The target is the Obg domain of the GTPase Obg from Rhodospirillum rubrum: MKFLDQAKIFVKSGDGGNGCVAFRREKNIEFGGPDGGHGGRGADVIVEAVPNLNTLIDFRYQQHFKAARGRDGSGDNRTGKSGEATIIKVPVGTQIFEDDRKTLIADLSRPGQRVRLAKGGDGGFGNAHYKSSTNQAPRRADPGWPGQEIWVWLRLKLI

The starting design is a helical minibinder of 66 residues: DLAEKNRNFGDLQEAHALVVAYLETRDRAYLREARRYFRRARRYFRRHPEHRRHWRARYAVWRELQ

The site runs from target residue D122 to E149 and is mostly loop, with H129 and Y130 in a helix and E149 in a strand. At the start, helix 1 of the binder faces F125, W145, P146 and E149, while helix 3 faces Y130 and the loop from R140 to W145. Below, residues numbered above 100 belong to the target and all others to the binder.

Every structure and every effect on binding reported here comes from computation, not from experiment. Each mutant is made from, and compared with, the best design so far, called the template.

## Mutant 1

Once R53S+H54I+R58E is made, the predicted interaction with the target is severely undermined. No reliable bound pose emerges. In the template, R53 only grazes P143, but H54 and R58 both rest against it and hydrogen-bond to the backbone of G144 and P143, respectively. Isoleucine and glutamate cannot donate these bonds, and E58 would bring a negative charge close to D142. Either loss could contribute, and the starting design remains the template.

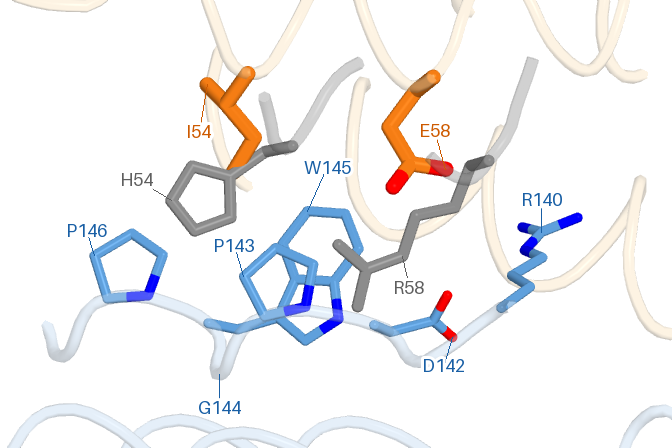
R58E and H54I near R140 and the D142 to P146 loop, with old side chains gray, new ones orange and target residues blue. These views use one predicted model apiece and draw its polar contacts as dashes; the text counts only contacts that most of the models share.

## Mutant 2

For Q13K, the predicted binding verdict is favorable. Q13, on helix 1, lies against W145. Lysine keeps that contact and adds a salt bridge to D122, which probably explains the gain: its hydrocarbon stem suits the tryptophan ring while its charged tip reaches the carboxylate. K13 is carried forward.

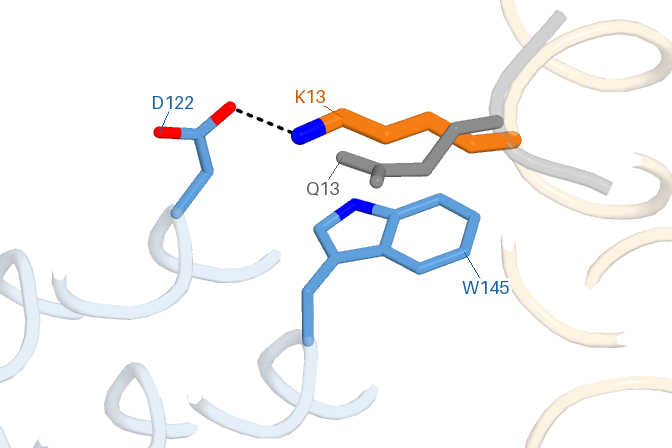
Q13K with target residues D122 and W145.

## Mutant 3

The predicted effect of K5E on binding is unfavorable. K5, near the start of helix 1, forms a salt bridge with E149, whereas E5 makes no lasting contact with the target. The charge reversal removes an attraction and may add repulsion, so the template keeps K5.

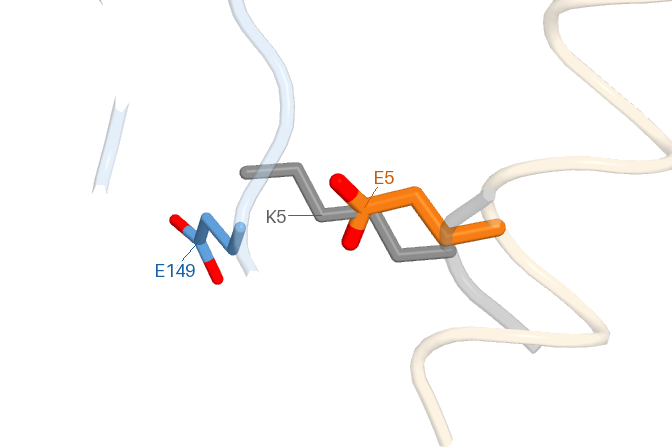
K5E with target residue E149.

## Mutant 4

With K13R+E64R in place, the modelled interaction is weakened. R13 still lies against W145 but, despite its positive charge, does not reproduce the salt bridge to D122. On helix 3, R64 gives up the salt bridge that E64 makes with R140, and neighboring V61 also loses contact with that arginine. The cost cannot be divided between the edits, and neither is kept.

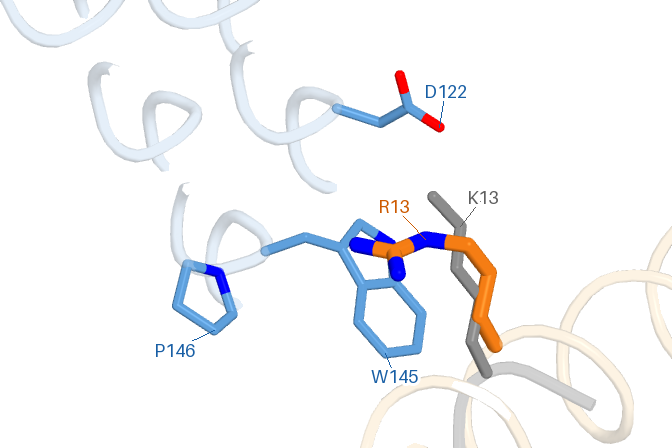
K13R with target residues D122, W145 and P146.

## Mutant 5

Looking at V61I+E64D, the computed verdict is favorable. I61 meets Y130 and R140 as valine does, with slightly more nonpolar surface. The shorter D64 keeps the salt bridge to R140 and now also packs against it, as does A60. Helix 3 appears to fit more closely around this arginine, although neither edit is tested alone. Both enter the template.

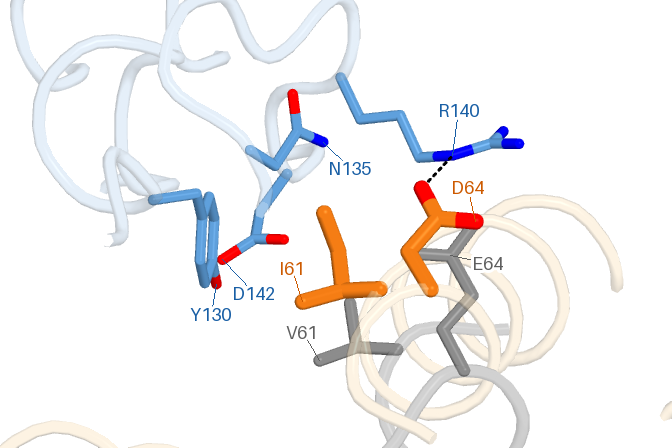
V61I and E64D with target residues Y130, N135, R140 and D142.

## Mutant 6

L2I+A17G+A57I has a favorable predicted effect on binding. I2 only brushes E149, where L2 makes firmer contact, and position 17 has no steady target contact as either alanine or glycine. I57, on helix 3, sits against P143 just as A57 does. A larger aliphatic side chain may cover the proline ring better, but the contacts do not settle the source of the gain. All three edits are carried forward.

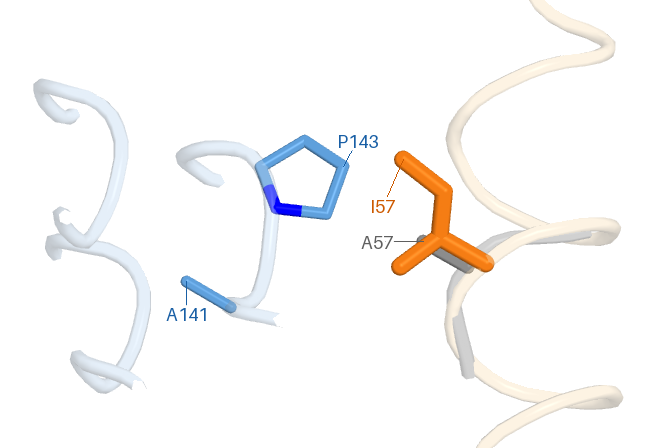
A57I with target residues A141 and P143.

## Mutant 7

Once H16L+R26Y+A60E is made, the predicted interaction is strengthened. L16 retains the contacts of histidine with F125 and W145 and adds Y130, placing a nonpolar side chain among aromatic rings. In the loop after helix 1, R26 only skims S132, whereas Y26 hydrogen-bonds to the backbone of S133. E60 adds a salt bridge to the contact that A60 has with R140, and the unedited R58 gains a salt bridge to D142. Any of these changes could help, and the mutant becomes the template.

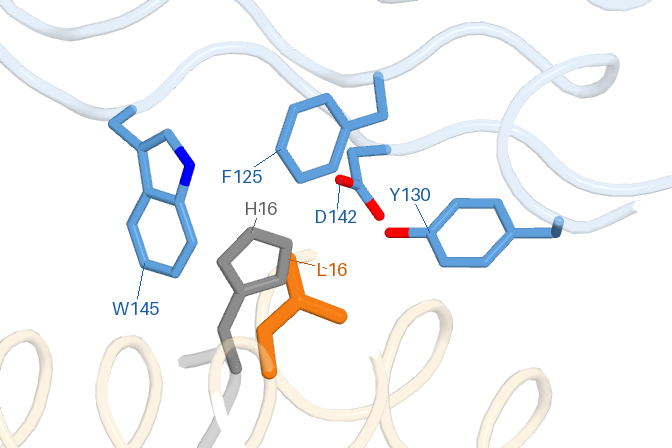
H16L with target residues F125, Y130, D142 and W145.

## Mutant 8

For L12A, the modelled binding verdict is unfavorable. Alanine still touches W145 from helix 1, but offers much less surface than leucine. One turn away, L16 loses F125 and meets D142 instead. The bulk of L12 thus seems to support both its own contact and the placement of its neighbor, and leucine is retained.

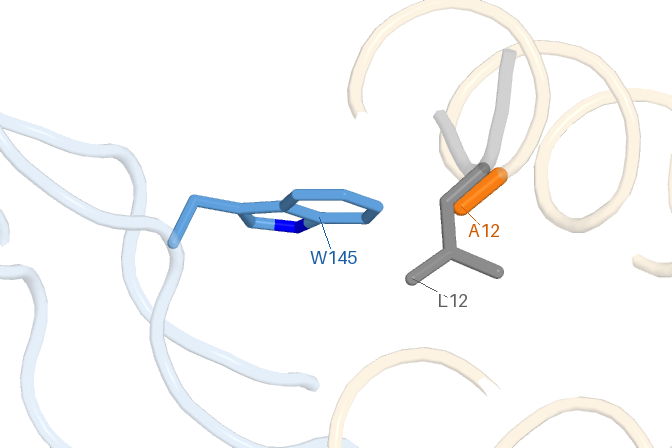
L12A with target residue W145.

## Mutant 9

E60Q leaves predicted binding about the same. Glutamine keeps the packing against R140 but loses the salt bridge, while the binder's R63 no longer sits close to the like charge of R140. These changes may offset each other, or the D64 salt bridge may suffice. A negative charge at position 60 therefore appears dispensable, though the template keeps E60.

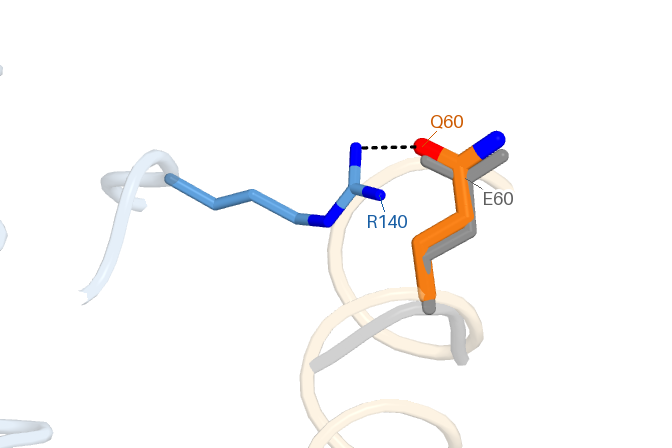
E60Q with target residue R140.

## Mutant 10

With R53Y+R58K+L65S in place, the modelled interaction is greatly weakened. Y53 makes fuller contact with P143 than R53 does, and position 65 stays peripheral, grazing T134 instead of S132. K58 preserves the D142 salt bridge and the W145 contact, but loses both the packing on P143 and the hydrogen bond to its backbone. L16 also parts from W145. This suggests that position 58 needs more than a positive charge, although the accompanying edits prevent a firm assignment. None is kept.

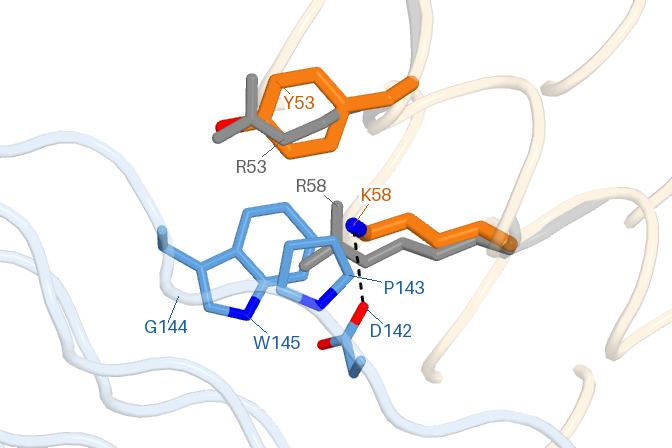
R58K and R53Y with target residues D142, P143, G144 and W145.

## Mutant 11

Looking at V20R+R58Q+E60R, the predicted verdict is strongly unfavorable. R20 rests on F125, which V20 only brushes. Q58 still meets W145, but trades the D142 salt bridge for a hydrogen bond and loses its hold on P143. R60 replaces an attraction to R140 with a nearby positive charge. H54 gains contact with P143 and a hydrogen bond to the G144 backbone, apparently too little to compensate. The template is unchanged.

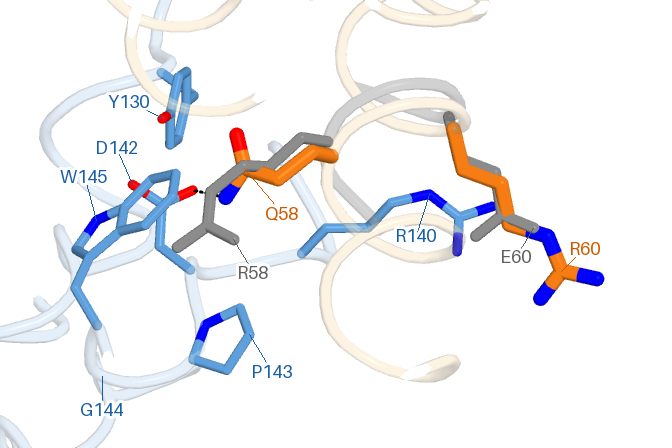
R58Q and E60R with target residues Y130, R140 and D142 to W145.

## Mutant 12

The computed effect of I57V on binding is essentially null. Both branched side chains lie against P143, so the extra carbon of isoleucine seems to add little on this proline. I57 stays in the template.

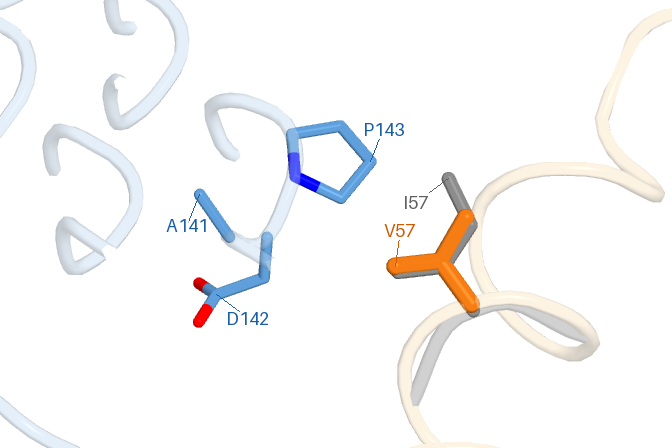
I57V with target residues A141, D142 and P143.

## Mutant 13

Once L23F+R58I is made, the predicted interaction is severely undermined. The mutant cannot be placed on the target with confidence, so its contacts are unknown. In the template, L23 on helix 1 lies against Y130, where phenylalanine might be too bulky. Isoleucine at 58 can supply neither the salt bridge to D142 nor the hydrogen bond to the P143 backbone. Both edits are discarded.

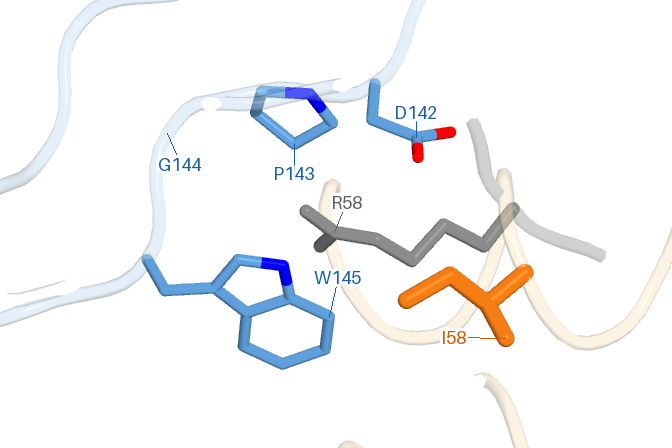
R58I with target residues D142, P143, G144 and W145.

## Mutant 14

For L12K, the computed binding verdict is strongly unfavorable. This edit alone leaves the binder without a dependable pose. L12 sits against W145, and a charged amine is probably hard to accommodate in that nonpolar contact. Together with L12A, the result points to a need for both bulk and hydrophobicity here. The template keeps L12.

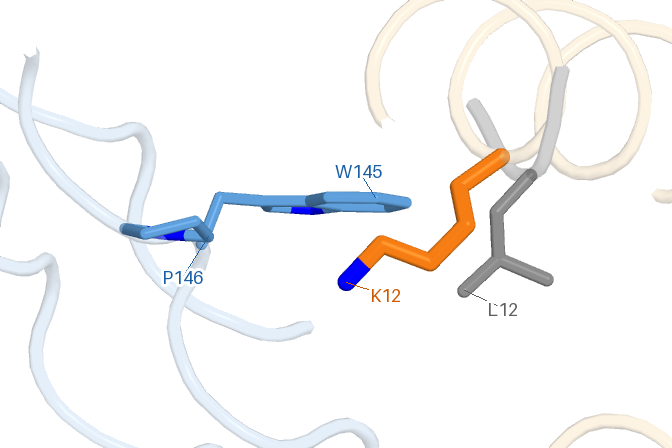
L12K, overlaid on the template's pose, with target residues W145 and P146.

## Mutant 15

L23M+H54Y+E60R has a large unfavorable effect on predicted binding. M23 keeps the contact of leucine with Y130, and Y54 packs against P143 and P146, which H54 only grazes in this template. However, R60 again puts a positive charge beside R140, and Y26 loses its hydrogen bond to S133. Since removing the charge at 60 is tolerated, repulsion is a plausible cause, but E60R is never tested alone. No edit is retained.

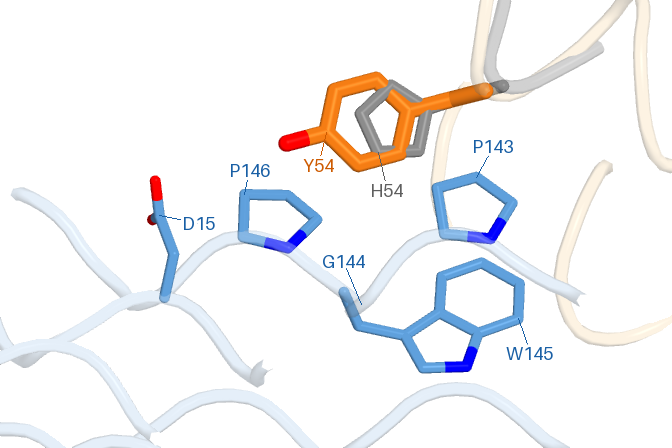
H54Y with target residues P143, G144, W145 and P146.

## Mutant 16

With F9V+Y26V+L65I in place, the modelled interaction is much weaker. V9, on helix 1, still meets W145 and P146, but without the broad ring of phenylalanine. V26 loses the hydrogen bond to S133 and has no steady target contact. The backbone of I65 gains a hydrogen bond to T134, whereas L65 only skims S132. Losing either aromatic residue may outweigh that gain, and the template stands.

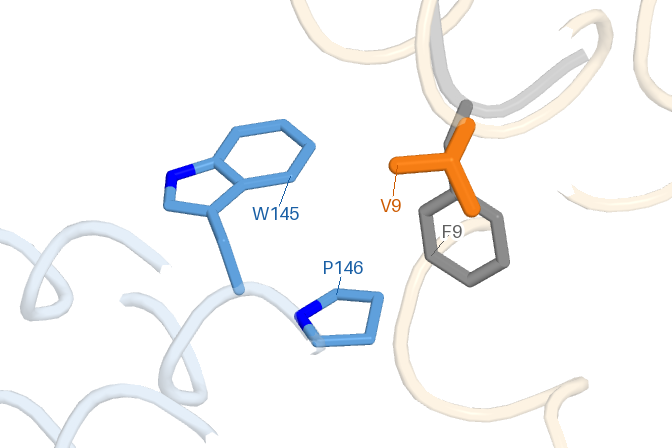
F9V with target residues W145 and P146.

## Mutant 17

Looking at Y26R+R58L, the predicted verdict is strongly unfavorable. Returning position 26 to arginine leaves only glancing contacts with S132 and S133. L58 packs against D142 and W145, but forms no salt bridge and no longer engages P143. H54 again picks up P143 and the G144 backbone without rescuing the design. Earlier templates tolerate R26, which makes R58L the likelier main cause. Neither edit is kept.

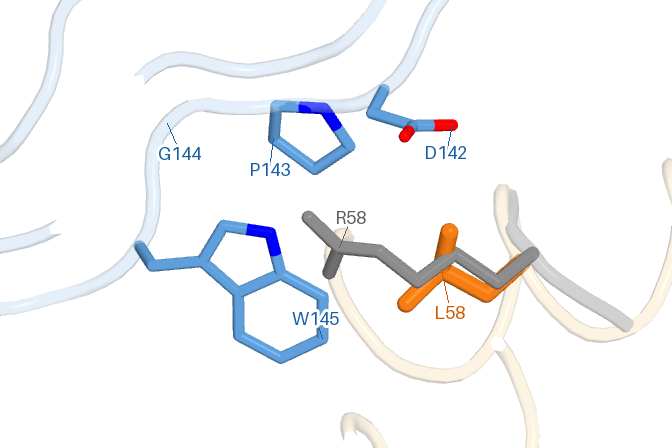
R58L with target residues D142, P143, G144 and W145.

## The final design

The best design overall is mutant 7, which carries L2I+Q13K+H16L+A17G+R26Y+A57I+A60E+V61I+E64D relative to the start. It is predicted to bind far better than the starting design, and its interface is modelled with confidence.

Its sequence is: DIAEKNRNFGDLKEALGLVVAYLETYDRAYLREARRYFRRARRYFRRHPEHRRHWRIRYEIWRDLQ

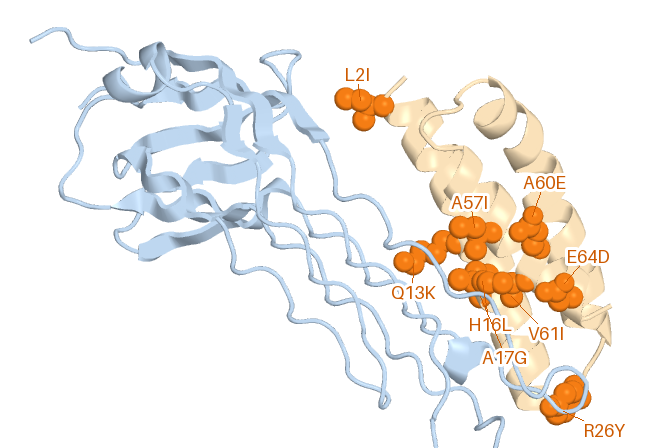
The final complex, with the target pale blue, the binder pale orange and the side chains that differ from the start as orange spheres.

## What the target favors

On helix 1, the predictions favor a substantial nonpolar surface against W145 and the neighboring F125, Y130 and P146, supplied by F9, L12, L16 and L23. The evidence is most direct at position 12, where both alanine and lysine lower predicted binding. Lysines at 5 and 13 pair with E149 and D122, each supported by a single-edit mutant. Beyond the helix, Y26 reaches the S133 backbone, although its contribution is not isolated.

On helix 3, the predictions favor arginine at 58, which combines a salt bridge to D142, a hydrogen bond to the P143 backbone and packing on P143 and W145. Every mutant that replaces it fares far worse, even with lysine, though all carry other edits too. Isoleucine or valine at 57 suits P143, and I61 fits against Y130 and R140. R140 is well matched by an acidic residue at 64 and by glutamate or glutamine at 60.

The predictions argue against shrinking or charging position 12, replacing R58, placing an acid opposite E149, and introducing arginine at 60 or 64 beside R140.